# An antibody against DNA damage-inducible protein I

A tryptophan projects from a helix of DNA damage-inducible protein I from Morganellaceae, our target. Three glutamates precede it along the helix, and hydrophobic strand residues lie nearby. This is the site facing our binder, an antibody Fv.

Target sequence: MLRIEILFDKNALQKPTDVMLHALEAEIQRKLSPQYPDMVTRVAFSSSQRINISGTKLTQDKARIEEILEEIWQDDGWLPEQNLED

Starting Fv: VH: QVQLVQSGAEVKKPGASVKVSCKASGYFFPFFKIHWVRQAPGQGLEWMGYIDPWDGDTSYHQNFKDRVTMTRDTSISTAYMELSRLRSDDTAVYYCARQGPLEEYDWVMRIWGQGTTVTVSS VL: DIVMSQSPSSLSASVGDRVTITCKSSQSIYDSDGGDDLLAWYQQKPGKSPKLLIYWAIARVSGVPDRFSGSGSGTDFTLTISSLQPEDFATYYCQQGYSGRTFGQGTKLEIK

This is the structural model for those sequences.
């Protein structure tokens, strides 16, 4: 079972909002769940920062995830509108 | 869009120092190491070191460790490389480059800045 | 330092040719914990920044044409361009990430 964990340092000066964490997790699920329907994601605050995958050692899986994560970072279409607080 | 935008060209005298900046945008700057690589005219790529912007931890190649200082300012998402006691053979293009997003990929230079030309001449 | 030796240093070829560039490391760069060789290939055109093509010896970056392929393991690695195109004339570098970071000296690919 594929697992993707993205942890943001809760004490960092530059960190996302809770809304941005949820949007990131939803986008990861949207892009990867067609090929990994049982995958588990966790995007959260923690005492450390890391991006980790587990549940696969296949080069093709790791490379696919790497390419998709880079695509997510380069595309801001999934981000919530931060300037609109209603 | 992930971008690394570097400061402009520099002309220096031997014995001076140069500080090159690398401003990151489009991602959470503290997450990913920034590598510095230089290229002398007509020569290959030479790795100088990296900085981990999260805690400021650095790793320098032995050839540069006595003259290079890498720093960052997380509030403006900017990494810096300072090279001191410049010599004519430090004339090169200096690049910053960001690692890939996975920990197993931190050794790869995925996103590159445009380069900063530093010329050291008497 | 792990020394990365590329061969050839330069090469002339025609559009449509199959070209092969080799890279040898002075010691194994296989990471047994991750299960991959820590080798990358970069392309650099004159006046431009390097561009990552291949990592983990065999994994092609999205958007890199499939005429580029990587192979090899341990100490011996190969970049192959199966049908050379005009935009492929560039200098190619291998790079290890096992201990420090070291580039090969480069292979300049020129039009014949």
């Amino acid at each position: 079972m594929l697992r993707i964990e993205i942890l943001f340092d809760k004490n960092a000066l530059q960190k996302p909002t809770d809304v941005m964490l949820h949007a990131l997790e939803a986008e990861i699920q949207r892009k990867l769940s067609p090929q990994y329907p049982d995958m588990v994601t966790r995007v959260a605050f923690s005492s450390s920062q890391r991006i980790n995958i587990s549940g696969t050692k296949l080069t093709q899986d790791k490379a696919r995830i790497e390419e998709i994560l880079e695509e997510i970072w380069q595309d801001d279409g999934w981000l919530p509108e931060q300037n609109l607080e209603d | 869009q992930v971008q690394l935008v570097q400061s402009g060209a520099e002309v220096k005298k031997p014995g001076a120092s140069v500080k090159v900046s690398c401003k990151a945008s489009g991602y959470f700057f503290p997450f990913f190491k920034i590598h510095w690589v230089r290229q002398a005219p007509g020569q290959g790529l030479e790795w100088m070191g990296y900085i981990d912007p999260w805690d400021g931890d650095t790793s320098y190649h032995q050839n540069f460790k006595d003259r290079v200082t890498m720093t960052r300012d997380t509030s403006i998402s900017t990494a810096y490389m300072e090279l001191s006691r410049l010599r004519s053979d430090d004339t090169a293009v200096y690049y910053c480059a960001r690692q890939g997003p996975l920990e197993e990929y931190d050794w790869v230079m995925r996103i590159w800045g445009q380069g900063t030309t530093v010329t050291v001449s008497s | 330092d792990i020394v990365m030796s590329q061969s050839p240093s330069s090469l002339s070829a025609s559009v449509g040719d199959r070209v092969t560039i080799t890279c040898k490391s002075s010691q194994s760069i296989y990471d047994s914990d991750g299960g991959d060789d820590l080798l990358a290939w970069y392309q650099q055109k004159p006046g431009k920044s390097p561009k990552l093509l291949i990592y983990w010896a065999i994994a092609r970056v999205s958007g890199v044409p499939d005429r580029f392929s990587g192979s090899g393991s341990g100490t011996d690695f190969t970049l192959t361009i199966s049908s050379l195109q005009p935009e492929d004339f560039a200098t190619y570098y291998c790079q290890q990430g096992y201990s420090g970071r070291t580039f090969g000296q480069g292979t300049k690919l020129e039009i014949k």

Binder residues carry H: or L: for the heavy or light chain, while target residues, such as that tryptophan, W73, have no prefix. Numbering runs sequentially along each chain. All structures and binding effects here are computed, and none has been tested experimentally. Each mutant is built on and compared with the current lead, which changes only where stated.

## The light-chain edge and CDR-H3

L:D36→E presumably leaves binding on par with the starting design. In CDR-L1, either acid hydrogen-bonds to T59 and forms a salt bridge with K62. The longer glutamate adds packing against K62, while L:D33 loses its backbone hydrogen bond to K57.

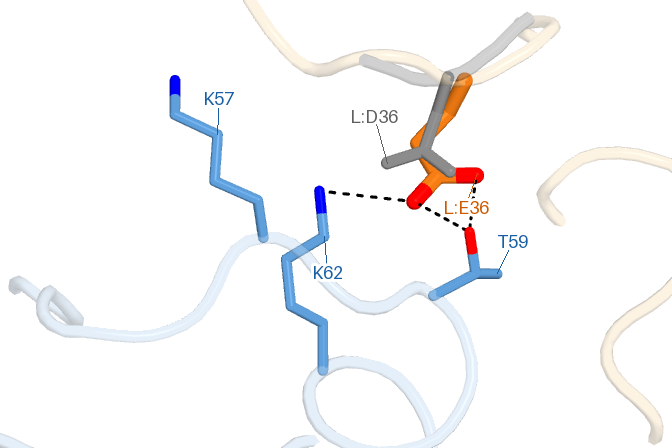
L:D36→E, with the old side chain gray, the new one orange, and target residues K57, T59 and K62 blue. The close-ups each come from a single predicted structure, whose polar contacts are dashed; the description keeps to bonds found in a majority of the models.

H:Y105→H with H:I111→F seems not to matter for predicted binding. Both sit in CDR-H3, where histidine adds a hydrogen bond to E66 and phenylalanine rests against E70. Packing on L69 and W73 thins elsewhere, perhaps offsetting these gains.

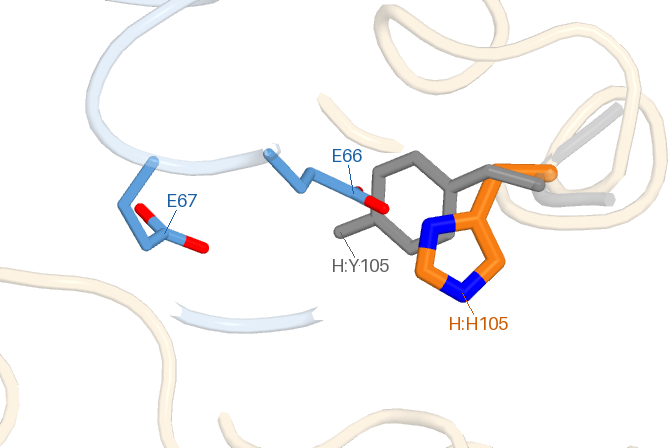
H:Y105→H beside target residues E66 and E67.

For H:E103→Y with L:D36→T, the computed verdict is strongly unfavorable. H:E103 only grazes R50, I51 and N52, whereas L:D36 makes a salt bridge that threonine cannot. The mutant cannot be placed reliably on the target, so the cause stays open.

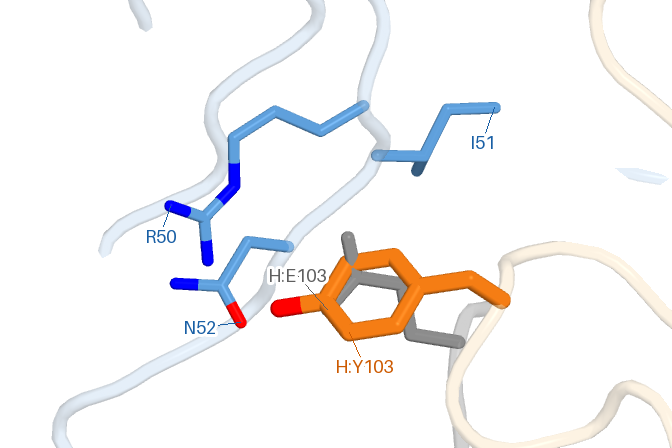
H:E103→Y, laid onto the current lead's pose, near target residues R50, I51 and N52.

H:P101→F is predicted to make a better binder, and this mutant becomes the current lead. Proline, in CDR-H3, touches only the helix, at E66, L69 and W73. Phenylalanine keeps L69 and W73, reaches strand residues I6 and I51, and gains a backbone hydrogen bond to E66. Its ring plausibly fills the hydrophobic space between helix and strands.

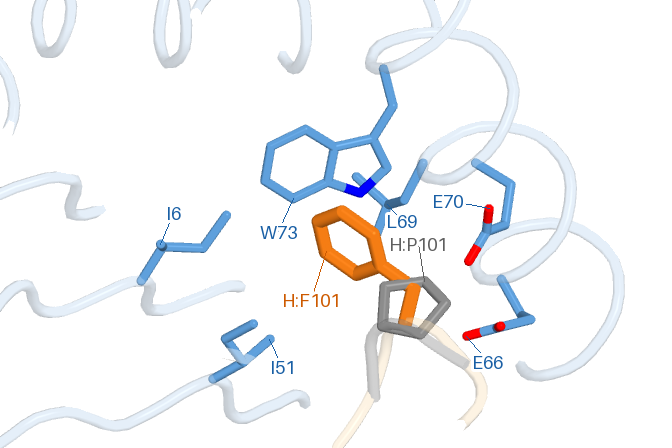
H:P101→F among target residues I6, I51, E66, L69 and W73.

H:L102→E with L:Y55→S seems to hurt predicted binding badly, leaving no dependable pose. The leucine lies against I53 and L69, an awkward setting for a charge. The framework tyrosine covers A63, E66 and E67 and hydrogen-bonds to the helix, a reach serine lacks. Either substitution could be responsible.

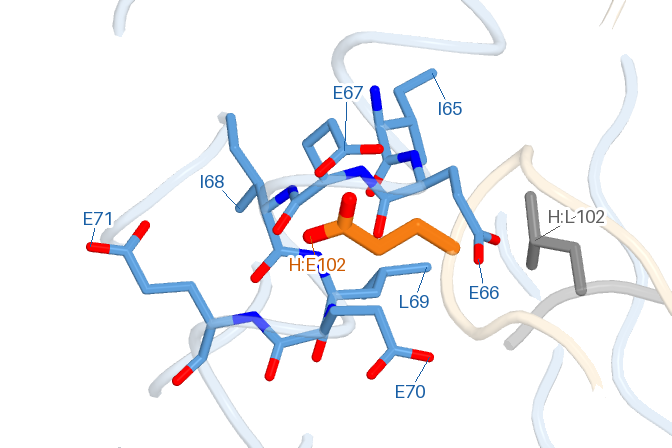
H:L102→E, overlaid on the current lead's pose, along target residues I65 to E71.

The prediction for H:F101→L is unfavorable. Leucine retains the backbone bond to E66 and packs along the helix, but misses I6 and I51. Hydrophobicity alone appears insufficient without the reach to the strands.

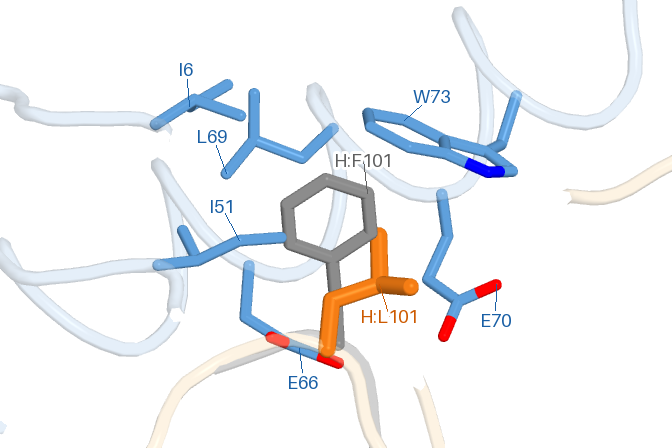
H:F101→L with target residues I6, I51, L69, E70 and W73.

## The acidic helix face and CDR-H1

H:R110→K is expected to match the current lead. Lysine preserves this CDR-H3 position's salt bridges to E66, E67 and E70, suggesting that positive charge matters more than arginine's particular shape.

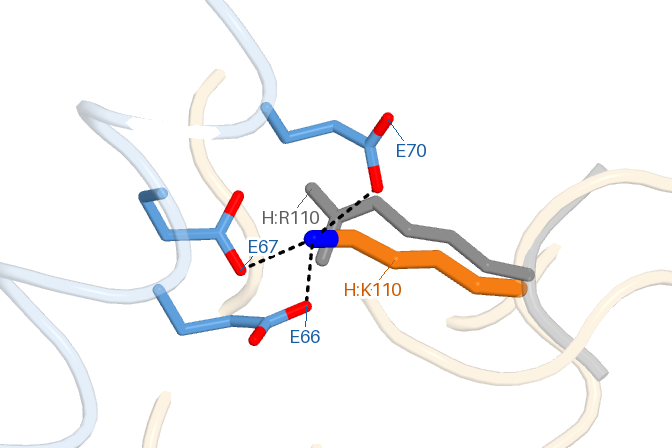
H:R110→K facing target residues E66, E67 and E70.

H:F32→W appears very damaging to modeled binding. The CDR-H1 phenylalanine nestles against I51 and W73. A larger indole may not fit there, though the mutant yields no trustworthy pose in which to check.

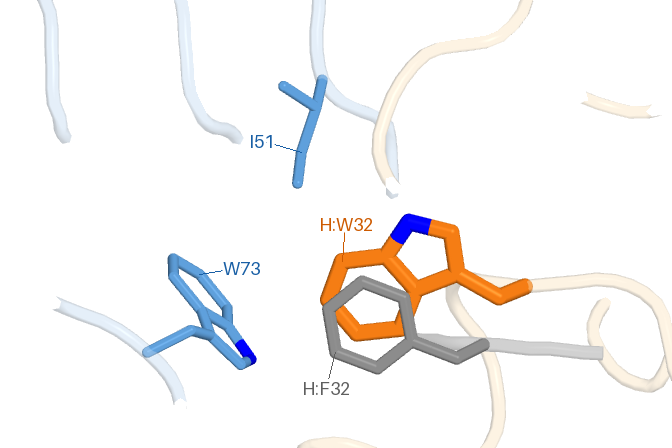
H:F32→W next to target residues I51 and W73.

For H:P30→E with H:R110→H, the computed call is strongly unfavorable, and the binder's placement becomes uncertain. Mostly neutral histidine would poorly replace arginine among three glutamates. The other substitution adds an acid where the backbone bonds to Q49, and the two effects cannot be separated.

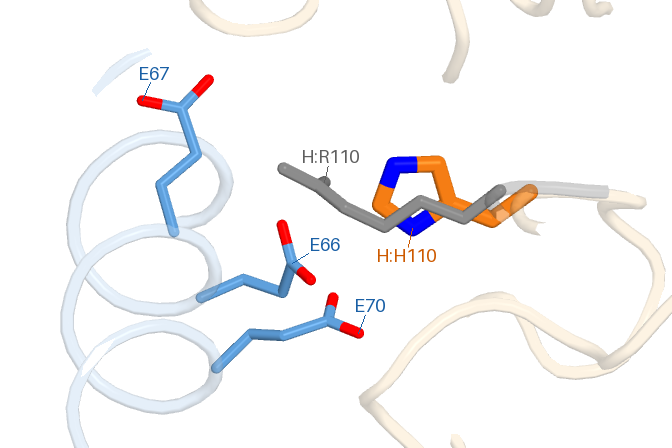
H:R110→H opposite target residues E66, E67 and E70.

H:Y27→M with L:D36→R is predicted to fall far below the current lead. One removes an aromatic ring from W73, and the other puts a positive charge where an acid pairs with K62. Both are plausible costs, but no reliable complex emerges to distinguish them.

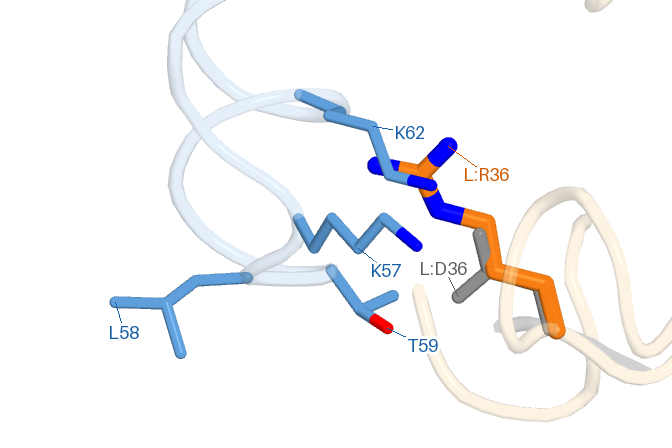
L:D36→R, superposed on the current lead's pose, near target residues K57, T59 and K62.

## Around Q49

H:P30→T seems to help predicted binding and is carried forward. Threonine keeps the backbone hydrogen bond to Q49 and adds another through its hydroxyl, a likely source of the gain. Neighboring H:F31 picks up R50, while both it and H:F101 let go of I6.

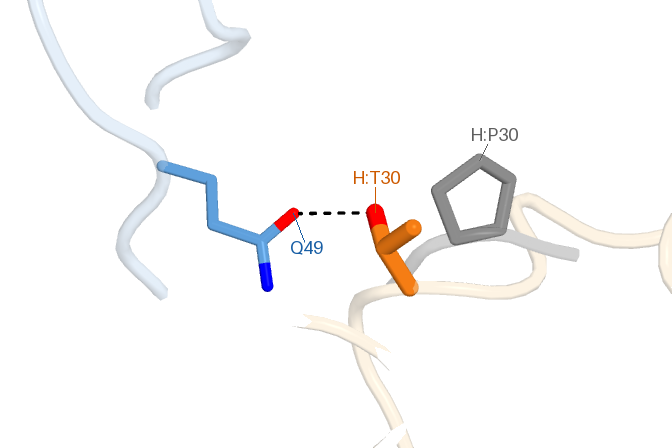
H:P30→T beside target residue Q49.

For H:W54→Y with L:G34→A, the computed verdict is favorable, and both enter the current lead. In CDR-H2, tryptophan simply packs against D9 and Q49. Tyrosine also touches S48 and hydrogen-bonds to D9 and the Q49 backbone, which suits this polar patch. On the light chain, K62 loses its bond to the L:34 backbone and its salt bridge with L:D36. The contacts point toward tyrosine, but this pair does not isolate it.

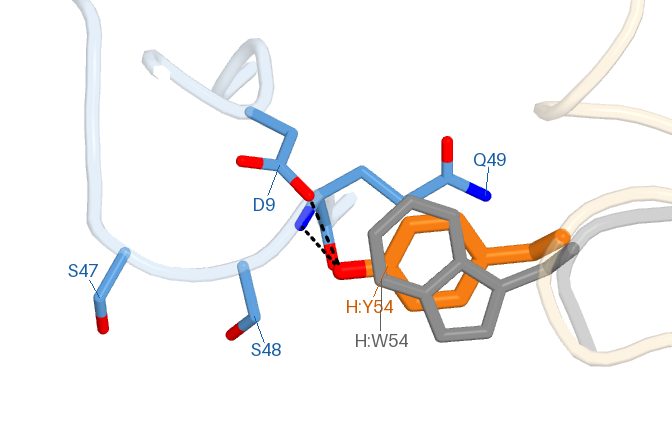
H:W54→Y with target residues D9, S47, S48 and Q49.

## Around E66 and the polar rim

H:Y105→R with H:I111→N is expected to bind about as well as the current lead. Arginine trades tyrosine's hydrogen bonds to the K62 and A63 backbone for a salt bridge with E66, possibly an even exchange. Asparagine, like isoleucine, scarcely reaches E70 and Q74.

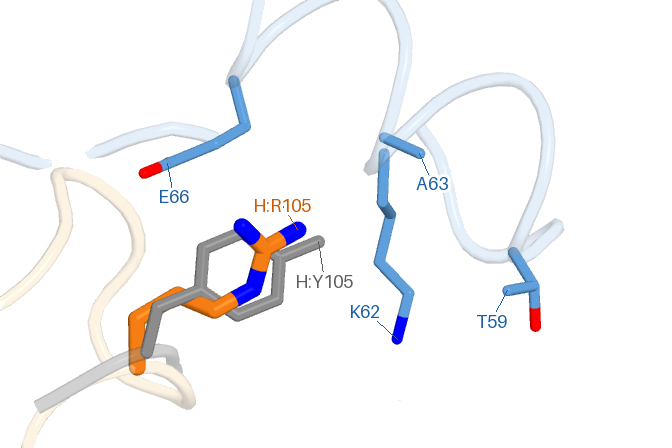
H:Y105→R near target residues K62, A63 and E66.

H:G100→R seems to harm modeled binding severely. This CDR-H3 glycine hardly contacts E66, and arginine gains salt bridges to both E66 and E67. However, H:F101 and H:L102 each lose their backbone hydrogen bond to E66. The added bulk probably disturbs the loop's seating, at a cost that complementary charge cannot repay.

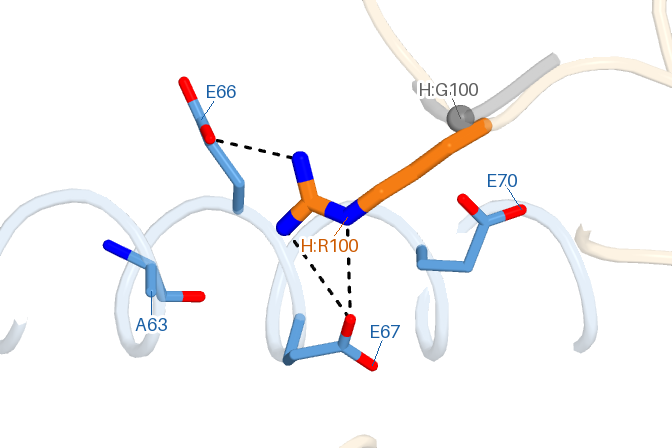
H:G100→R facing target residues A63, E66, E67 and E70.

The prediction for H:R110→K with L:D36→E is neutral, as it is for each alone. Lysine again bridges all three glutamates, and the longer acid keeps aspartate's hydrogen bond and packing with T59.

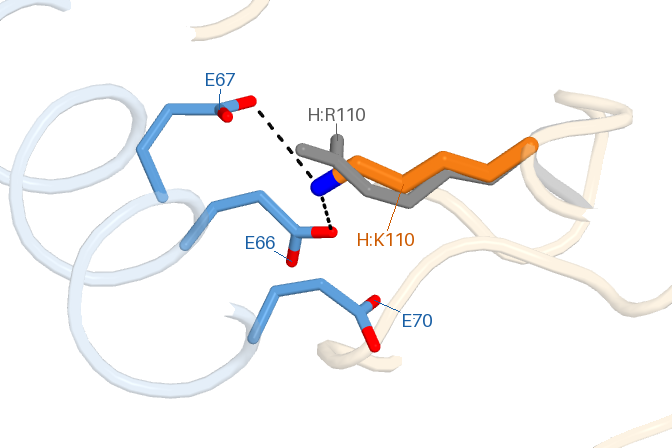
H:R110→K beside target residues E66, E67 and E70.

H:Y54→F with H:E104→D is predicted to give a poorer binder than the current lead. Without the hydroxyl, H:54 loses both hydrogen bonds and touches only Q49. In CDR-H3, the shorter aspartate gives up glutamate's salt bridge with K62. Either loss may contribute.

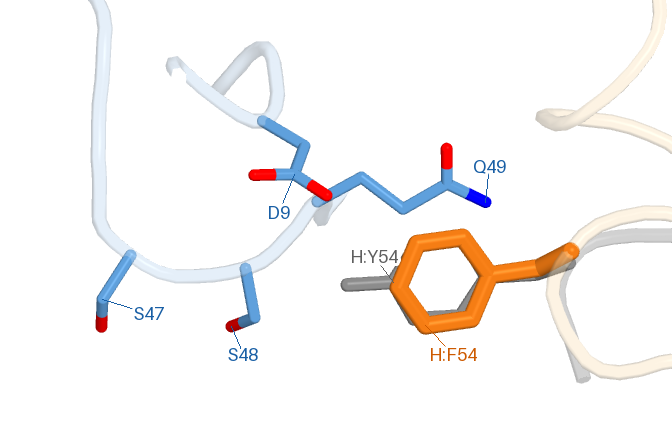
H:Y54→F near target residues D9, S48 and Q49.

H:Y105→S with L:V61→A seems to improve computed binding, and both are kept. Serine hydrogen-bonds to E66, replacing tyrosine's packing there and its bonds to the helix backbone. The CDR-L2 position only brushes E67 before and after. Elsewhere, backbone bonds appear from H:T74 to Q14 and from L:D33 to K57. Because histidine at H:105 also bonds to E66 in a mutant with no predicted gain, that bond alone does not explain the result.

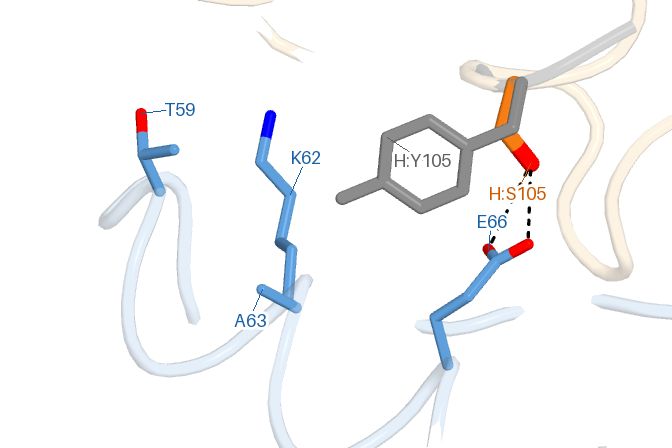
H:Y105→S with target residues K62, A63 and E66.

## The whole interface

The best design combines H:P30→T, H:W54→Y, H:P101→F, H:Y105→S, L:G34→A and L:V61→A, and is predicted to bind far better than the starting Fv.

Its sequence: VH: QVQLVQSGAEVKKPGASVKVSCKASGYFFTFFKIHWVRQAPGQGLEWMGYIDPYDGDTSYHQNFKDRVTMTRDTSISTAYMELSRLRSDDTAVYYCARQGFLEESDWVMRIWGQGTTVTVSS VL: DIVMSQSPSSLSASVGDRVTITCKSSQSIYDSDAGDDLLAWYQQKPGKSPKLLIYWAIARASGVPDRFSGSGSGTDFTLTISSLQPEDFATYYCQQGYSGRTFGQGTKLEIK

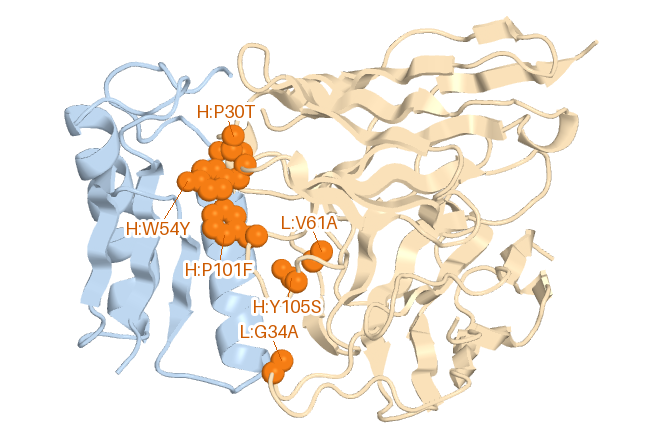
The final complex, with the target pale blue, the binder pale orange, and side chains that differ from the start as orange spheres.

The predictions favor an aromatic core over F8, I51, L69 and W73, supplied by H:Y27, H:F28, H:F31, H:F32 and H:F101, with H:L102 against I53. At H:101, they prefer phenylalanine, which spans helix and strand, to proline or leucine.

Along the acidic helix, they favor arginine or lysine at H:110, glycine at H:100, and intact backbone bonds from CDR-H3 to E66. Around Q49, they favor hydroxyl groups: threonine at H:30 and, on evidence from paired substitutions, tyrosine at H:54. Serine at H:105 and glutamate at H:104 also rest on paired evidence, while either acid serves at L:36.

The models argue against enlarging H:F32 to tryptophan or putting arginine at H:100. More tentatively, since these changes come in pairs, they discourage placing a charge at H:102, removing the rings of H:Y27 or L:Y55, and giving up the complementary charges at H:110 and L:36.